Q: What is the most distinctive residue at this site on calpastatin from Rhodobacterales? Here are the sequences.

Target: MAELSEFVAAQERCWPEVVSELTAGAKRTHWIWWVFPQLAVLGRSQRATHFGLSGLDEAAHYLAHPVLGPRLETAASLLLRHRGHDPEDMLGSVDALKVRSSMTLFEAVPGASECFAGVLDEMYGGSRCDTTRAHVRR

Starting nanobody: EVQLVESGGGLVQPGGSLTLSCAASGFNMSMLTMAWYRQAPGKKRELVAGITSGDITLYMDSVKGRFTISRDNAKNSVYLQMNSLRAEDTAVYYCAANEFTTENYTYWGQGTLVTVSS

The two are predicted to dock like this:
């Protein structure tokens, strides 16, 4: 699994595009793995597994990272600007599921921002990723 | 004007302790992730510790168990308690704040020097 510094390096190359595309409500380039990380067990490719997180402890460390945590909250907040739009229209069907899984993981971290649950509630109809919830015990 | 001002650096013997303080002004840090970084001569600045608004913490492996980051939102301040100091901890220590914006700006203090030497 990737070190947190690998996430930072990957985002350095694409962060302006991430912000632009999420602000516009239409993902156009490939950045989902290192911007909305999910549990590694959900990964179906080498990249998805490599940039996957092992569980709640690693998710908490990700949130406490002074670059990665604030960027994840920014990305979630940009998604919330488009409440009422279908996440699949914004992200495509595969990436919409990855975002749901990612938000399900991060909302479960004690002390996490409310914005992750907000994405799930406002954009996914309250639907959570069942595999992620089973893995983190809720 | 946004400012971060570090204090508490100095010369200390190996095995000693120091408490670094960082006072924020011009913004409310209560909703922000705060961090301490350090930069040794000839090296890149590296993350030492981070703390979220929800008190979730992260430490680099070499300081884990020796350093403690904390925040006091009422005083608009963040602290780094450094125990069991080693020569390798010698560096300029910087306080940092990341604002939740699309610009994702990092505010930096000017730094405080910690020297660990016999």
């Amino acid at each position: 699994m990737a070190e947190l510094s690998e996430f930072v390096a990957a985002q350095e190359r694409c962060w302006p595009e991430v912000v632009s595309e999420l602000t516009a409500g239409a993902k156009r380039t490939h950045w989902i793995w290192w911007v909305f990380p999910q549990l590694a067990v959900l990964g179906r490719s080498q990249r998805a597994t490599h940039f996957g997180l092992s569980g709640l402890d690693e998710a908490a460390h990700y949130l406490a990272h002074p670059v990665l945590g604030p960027r994840l909250e920014t990305a979630a907040s940009l998604l919330l600007r488009h409440r009422g739009h279908d996440p699949e229209d914004m992200l495509g069907s595969v990436d919409a599921l990855k975002v749901r899984s990612s938000m399900t993981l991060f909302e479960a971290v004690p002390g996490a921002s409310e914005c992750f649950a907000g994405v799930l509630d406002e954009m996914y109809g309250g639907s959570r990723c069942d595999t992620t919830r089973a893995h983190v015990r809720r | 004007e946004v400012q971060l001002v570090e204090s508490g650096g100095g010369l200390v013997q190996p095995g000693g302790s120091l408490t670094l303080s960082c006072a924020a002004s011009g913004f409310n840090m209560s909703m922000l992730t705060m961090a301490w970084y350090r930069q040794a001569p000839g090296k890149k600045r590296e993350l030492v510790a981070g703390i979220t608004s929800g008190d979730i913490t992260l430490y680099m492996d070499s300081v884990k168990g020796r350093f403690t980051i904390s925040r006091d939102n009422a005083k608009n301040s963040v602290y780094l308690q450094m125990n069991s100091l080693r020569a390798e901890d010698t560096a300029v220590y910087y306080c940092a704040a990341n604002e939740f914006t699309t610009e994702n700006y990092t505010y930096w203090g000017q730094g405080t020097l910690v020297t660990v030497s016999s």

A: A proline in a loop between helices, the target's Pro66. The binder surrounds it with Thr33 and Ala35 of CDR1, Tyr37 and Leu47 of the framework, and Asn98 of CDR3. Numbering runs sequentially along each chain, not by an antibody scheme. Every structure and binding effect here is a computed prediction, not a measurement. Each design is built on and compared with the best so far, called the template.

Q: Would a Leu58Trp design outcompete the starting template for the target?

A: No, it is predicted to lose by a wide margin. Leu58, in CDR2, rests against the target's Leu4, His61, Ala64 and His65. With tryptophan there is no reliable bound arrangement, which suggests that the double ring is a poor match for this surface.

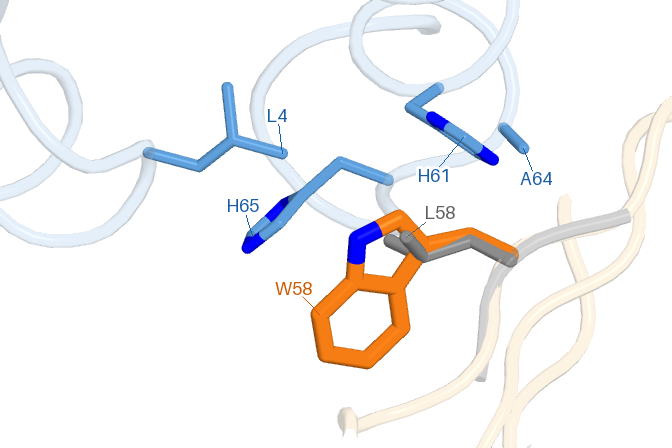
Leu58Trp with target Leu4, His61, Ala64 and His65, showing the old side chain in gray, the new one in orange and target residues in blue. Throughout, dashed lines are the polar contacts of just the one model drawn; the text counts only contacts that most of the models share.

Q: If Gly54Ala/Thr102Phe were made, would it lose grip on the target?

A: Yes, its predicted grip loosens greatly. In the template, Gly54 of CDR2 grazes target Gly111, and Thr102 of CDR3 lies against target Val19 and Leu78. The new design cannot be placed with confidence. Both changes add bulk, and either could be responsible.

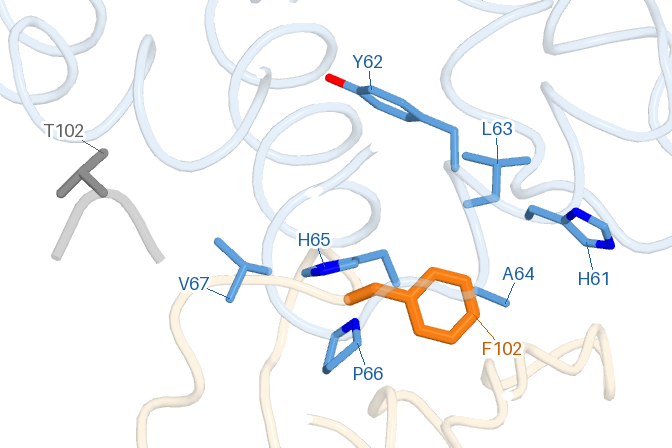
Thr102Phe, laid onto the template's pose, with target residues His61 through Val67 drawn.

Q: What does Thr33Trp/Asn98Met do to the strength of the complex?

A: It weakens the modelled complex severely. Both original residues touch target Pro66, and Asn98 also hydrogen-bonds to its backbone. No dependable pose remains. Methionine cannot supply that bond and tryptophan may crowd the proline, but their effects cannot be separated.

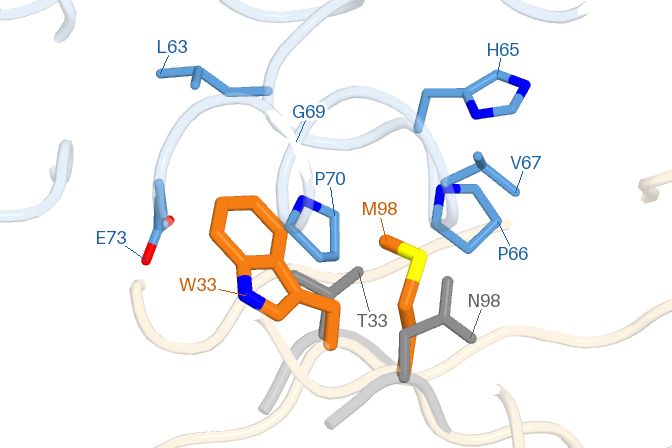
Thr33Trp/Asn98Met, overlaid on the template's pose, with target residues including His65, Pro66 and Pro70.

Q: Would Thr33Ser/Leu58Phe beat the template to the target?

A: No, it is expected to fall far behind. Serine removes a methyl group beside target Pro66, while phenylalanine brings a rigid ring to the patch around target His61 and Ala64. The design finds no convincing placement, and neither change can be blamed alone.

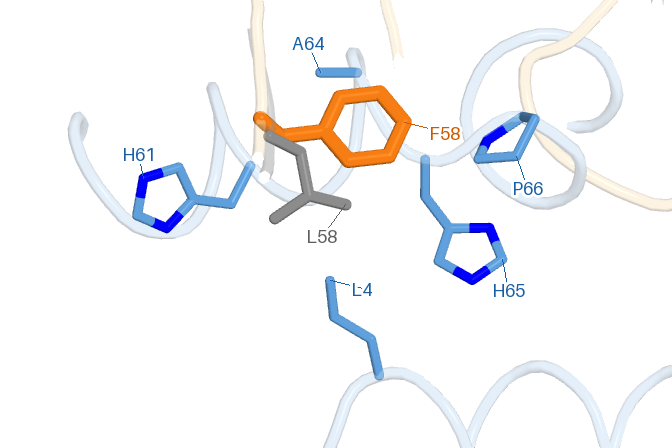
Leu58Phe, laid onto the template's pose, with target Leu4, His61, Ala64, His65 and Pro66.

Q: Would Leu58Val/Thr101Ser lose its hold?

A: Yes, its computed hold is much looser, and its position on the target is uncertain. Valine may be too short to cover leucine's patch. Thr101, in CDR3, bonds to target Thr74 through its backbone, which serine could also do. That points toward valine as the cause without establishing it.

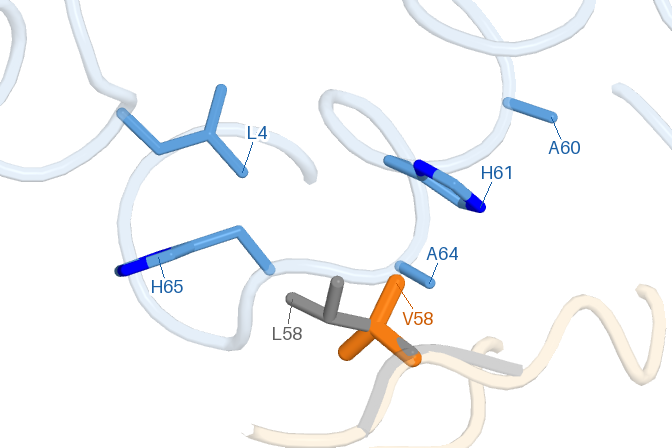
Leu58Val, overlaid on the template's pose, with target Leu4, Ala60, His61, Ala64 and His65.

Q: How does Leu58Ile alone affect the strength of the complex?

A: It sharply lowers the predicted strength. Leucine's contacts with target Leu4, His61, Ala64 and His65 give way to no settled pose at all. Isoleucine is just as large and similarly hydrophobic but branches nearer the backbone, so shape appears to matter here.

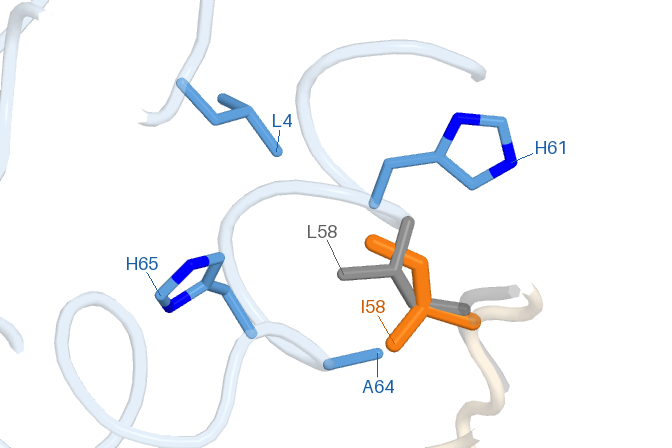
Leu58Ile with target Leu4, His61, Ala64 and His65.

Q: Would Thr102Pro outcompete the template?

A: Yes, it is predicted to win by a wide margin, and it becomes the template. Proline keeps threonine's contact with target Val19, trades Leu78 for Thr74, and adds a backbone hydrogen bond to target Trp15. The binder's Asn104 also gains packing and a hydrogen bond with target Arg71. Proline restricts the backbone, so it may hold CDR3 in a shape that suits these helices.

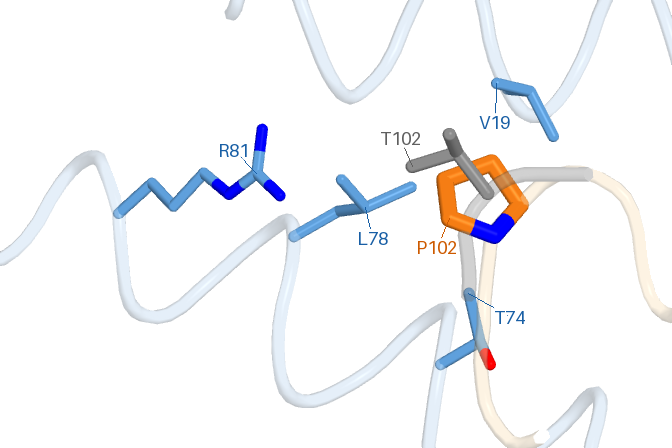
Thr102Pro with target Val19, Thr74, Leu78 and Arg81.

Q: If Thr52Ser/Phe100Pro were added, would the binder lose grip?

A: No, its modelled grip tightens, and both changes carry forward. Pro100, in CDR3, keeps phenylalanine's contacts with target Pro70 and Glu73 and adds a backbone hydrogen bond to Thr74. In CDR2, Thr52 rests on target Ala64, whereas Ser52 only brushes Leu63 and Ala64. Elsewhere, binder Thr33 reaches target Pro70, Leu47 leaves target His65, and Asn104 loses its hydrogen bond to target Arg71. A stiffer CDR3 could explain the gain, but neither change is tested alone.

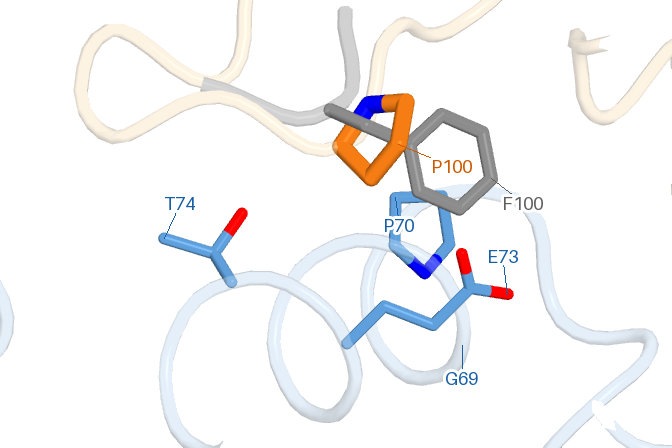
Phe100Pro with target Gly69, Pro70, Glu73 and Thr74.

Q: What does Ser52Asn do to the strength of the complex?

A: It is predicted to weaken it. Asparagine skims target Leu63 and Ala64 just as serine does, but binder Ile56 loses target Gly111 and binder Pro100 loses target Glu73. The larger amide may shift the binder while offering nothing in return.

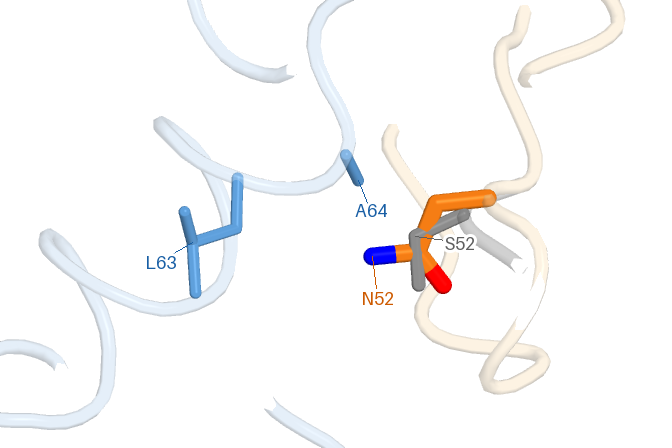
Ser52Asn with target Leu63 and Ala64.

Q: Would Leu58Gln win the target from the template?

A: No, it is expected to lose heavily. Glutamine retains target His61 and Ala64 but gives up Leu4 and His65, although binder Leu47 picks up His65. A polar amide seems a poor substitute for leucine's forked hydrocarbon tip.

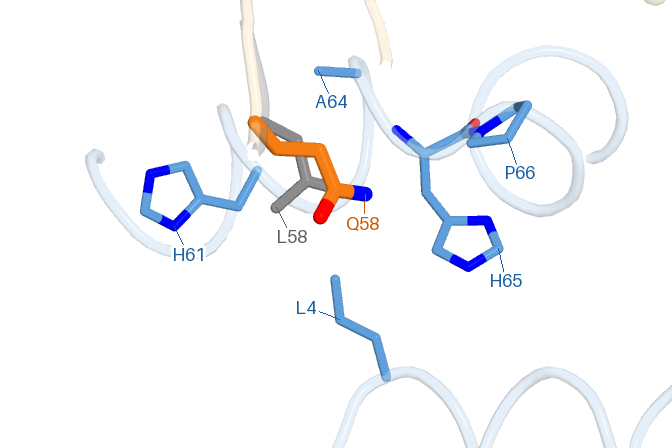
Leu58Gln with target Leu4, His61, Ala64, His65 and Pro66.

Q: Would a Ser52Gly design lose grip?

A: Yes, its predicted grip loosens. Of serine's light contacts with target Leu63 and Ala64, only the latter remains, and binder Ile56 comes away from target Leu63 and Gly111. A small side chain here may help position CDR2 even while hardly meeting the target.

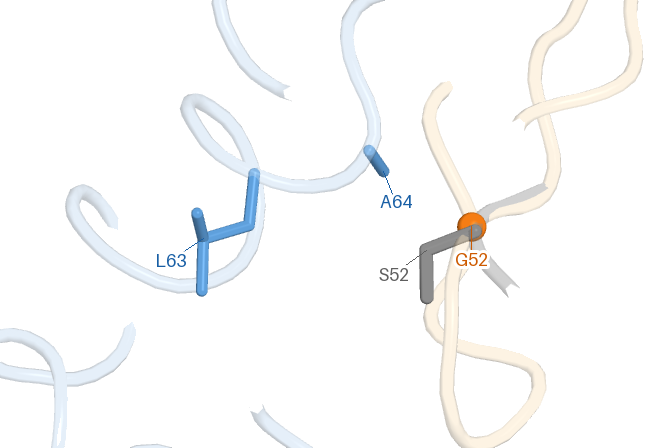
Ser52Gly with target Leu63 and Ala64.

Q: How does Gly54Ser affect the complex?

A: It weakens the computed binding. Serine sits more firmly against target Gly111 than glycine does, but binder Ile56 loses target Leu63 and Gly111, and Asn98 loses its bond to the backbone of target Pro66. The closer local contact seems to cost more useful ones.

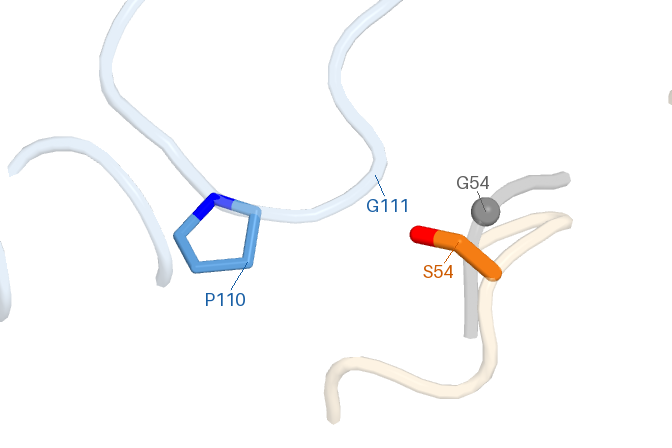
Gly54Ser with target Pro110 and Gly111.

Q: Would Gly54Tyr outcompete the template?

A: No, the prediction puts it far behind. Tyrosine lies against target Gly111 and Ala112, and binder Leu47 gains target His65, but Ile56 again parts from target Leu63 and Gly111. A side chain at position 54 may prop CDR2 away from this surface.

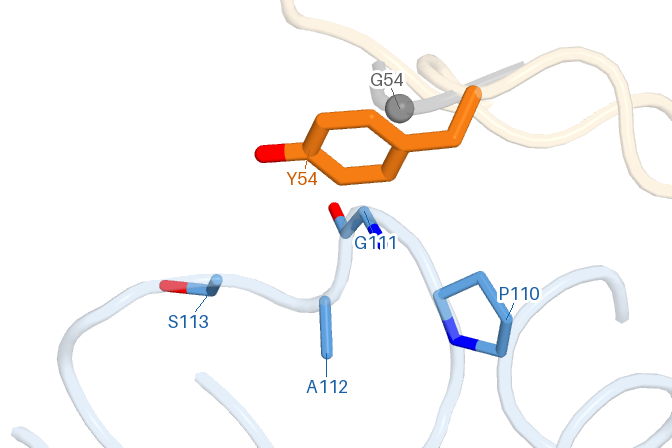
Gly54Tyr with target Pro110, Gly111, Ala112 and Ser113.

Q: If Ile56Tyr were made, would its hold slacken?

A: Yes, it is expected to. Isoleucine, in CDR2, spans target Ala60, Leu63, Ala64 and Gly111, whereas tyrosine meets Ala60, Val109 and Pro110. Binder Thr33 gains a hydrogen bond to the backbone of target Leu63, and both Thr33 and Ser52 settle against target Ala64. However, Leu58 loses target His61, Asn98 its bond to target Pro66, and Asn104 its contact with target Arg71. The ring appears to reseat the whole binder less favorably.

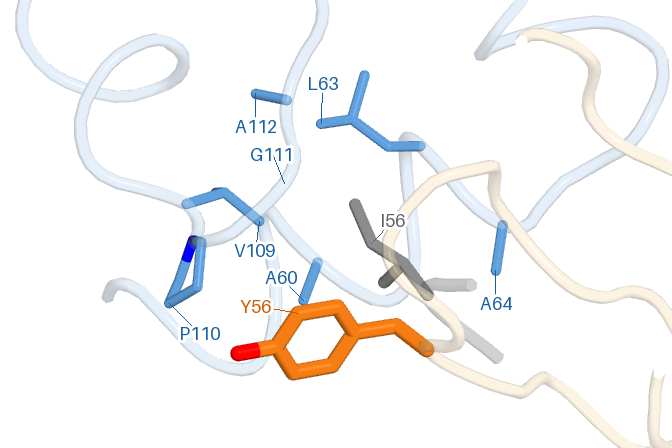
Ile56Tyr with target Ala60, Leu63, Ala64 and Val109 through Ala112.

Q: What does Leu32Ala do to the strength of the complex?

A: It strengthens the modelled complex, and this design becomes the template. Neither leucine nor alanine at this CDR1 position makes lasting contact with the target, so the contacts do not explain the gain.

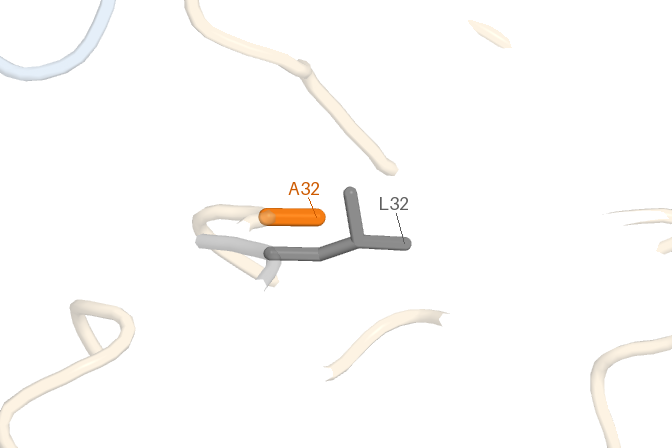
Leu32Ala, with no target residue close enough to be drawn.

Q: Would Ser52Phe outcompete this template?

A: No, it is predicted to lose badly. Serine only grazes target Leu63 and Ala64, yet phenylalanine leaves no trustworthy pose. Together with asparagine and glycine, this suggests that the position benefits from a small side chain and has little room for more.

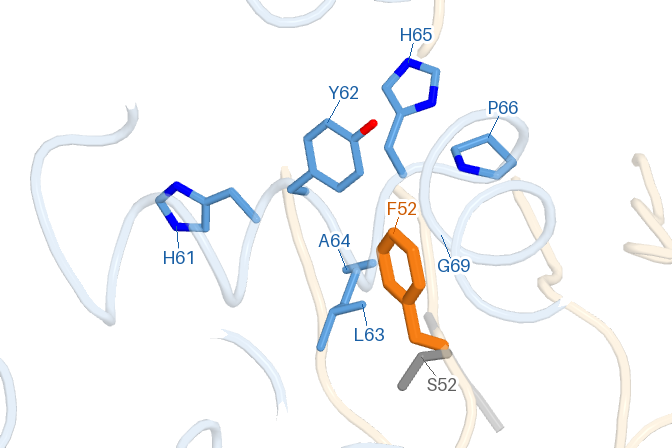
Ser52Phe, laid onto the template's pose, with target His61 through Pro66 and Gly69.

Q: Would an Ala35Ile design lose grip?

A: Yes, its computed grip is far looser. Alanine's methyl group sits against target Pro66, and with isoleucine the binder cannot be placed reliably. The branched side chain probably takes up space that the proline needs.

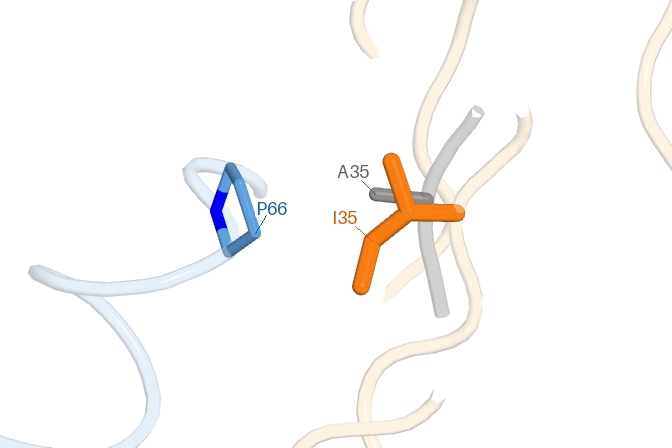
Ala35Ile with target Pro66.

Q: Which design ranks best overall?

A: The one carrying Leu32Ala/Thr52Ser/Phe100Pro/Thr102Pro. It is predicted to bind far better than the start, and its interface is modelled with confidence.

Its sequence: EVQLVESGGGLVQPGGSLTLSCAASGFNMSMATMAWYRQAPGKKRELVAGISSGDITLYMDSVKGRFTISRDNAKNSVYLQMNSLRAEDTAVYYCAANEPTPENYTYWGQGTLVTVSS

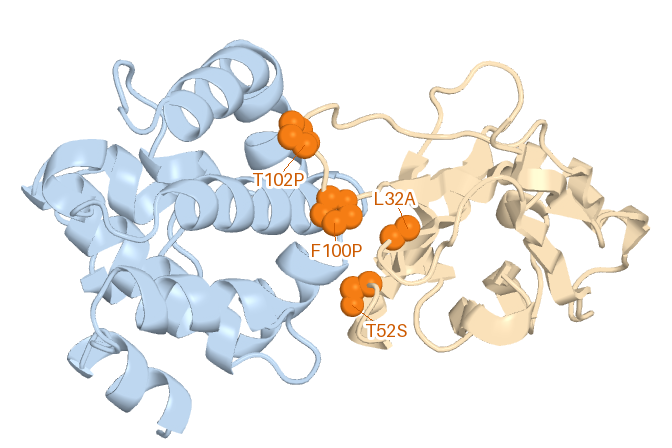
The whole final complex, with the target in pale blue, the binder in pale orange and side chains that differ from the start as orange spheres.

Q: So what does this target want from a binder?

A: The predictions favor a snug pocket for target Pro66, formed by binder Thr33, Ala35, Tyr37, Leu47 and Asn98, with position 35 kept small and Asn98 bonding to the proline's backbone.

In CDR2, they favor aliphatic side chains of a particular shape: Leu58 against target Leu4, His61, Ala64 and His65, and Ile56 bridging the target helix around Leu63 and the loop at Gly111. Beside these, glycine suits position 54 and serine suits 52.

In CDR3, they favor proline at 102, against target Val19 and Thr74, and backbone hydrogen bonds from positions 100 and 101 to Thr74. Pro100 fits this picture, though its benefit is seen only together with Ser52. Away from the interface, alanine is preferred to leucine at binder position 32.

They argue against bulk at binder positions 35 and 52, removing the side chain at 52, adding one at 54, tyrosine at 56, and replacing Leu58, even with something as similar as isoleucine.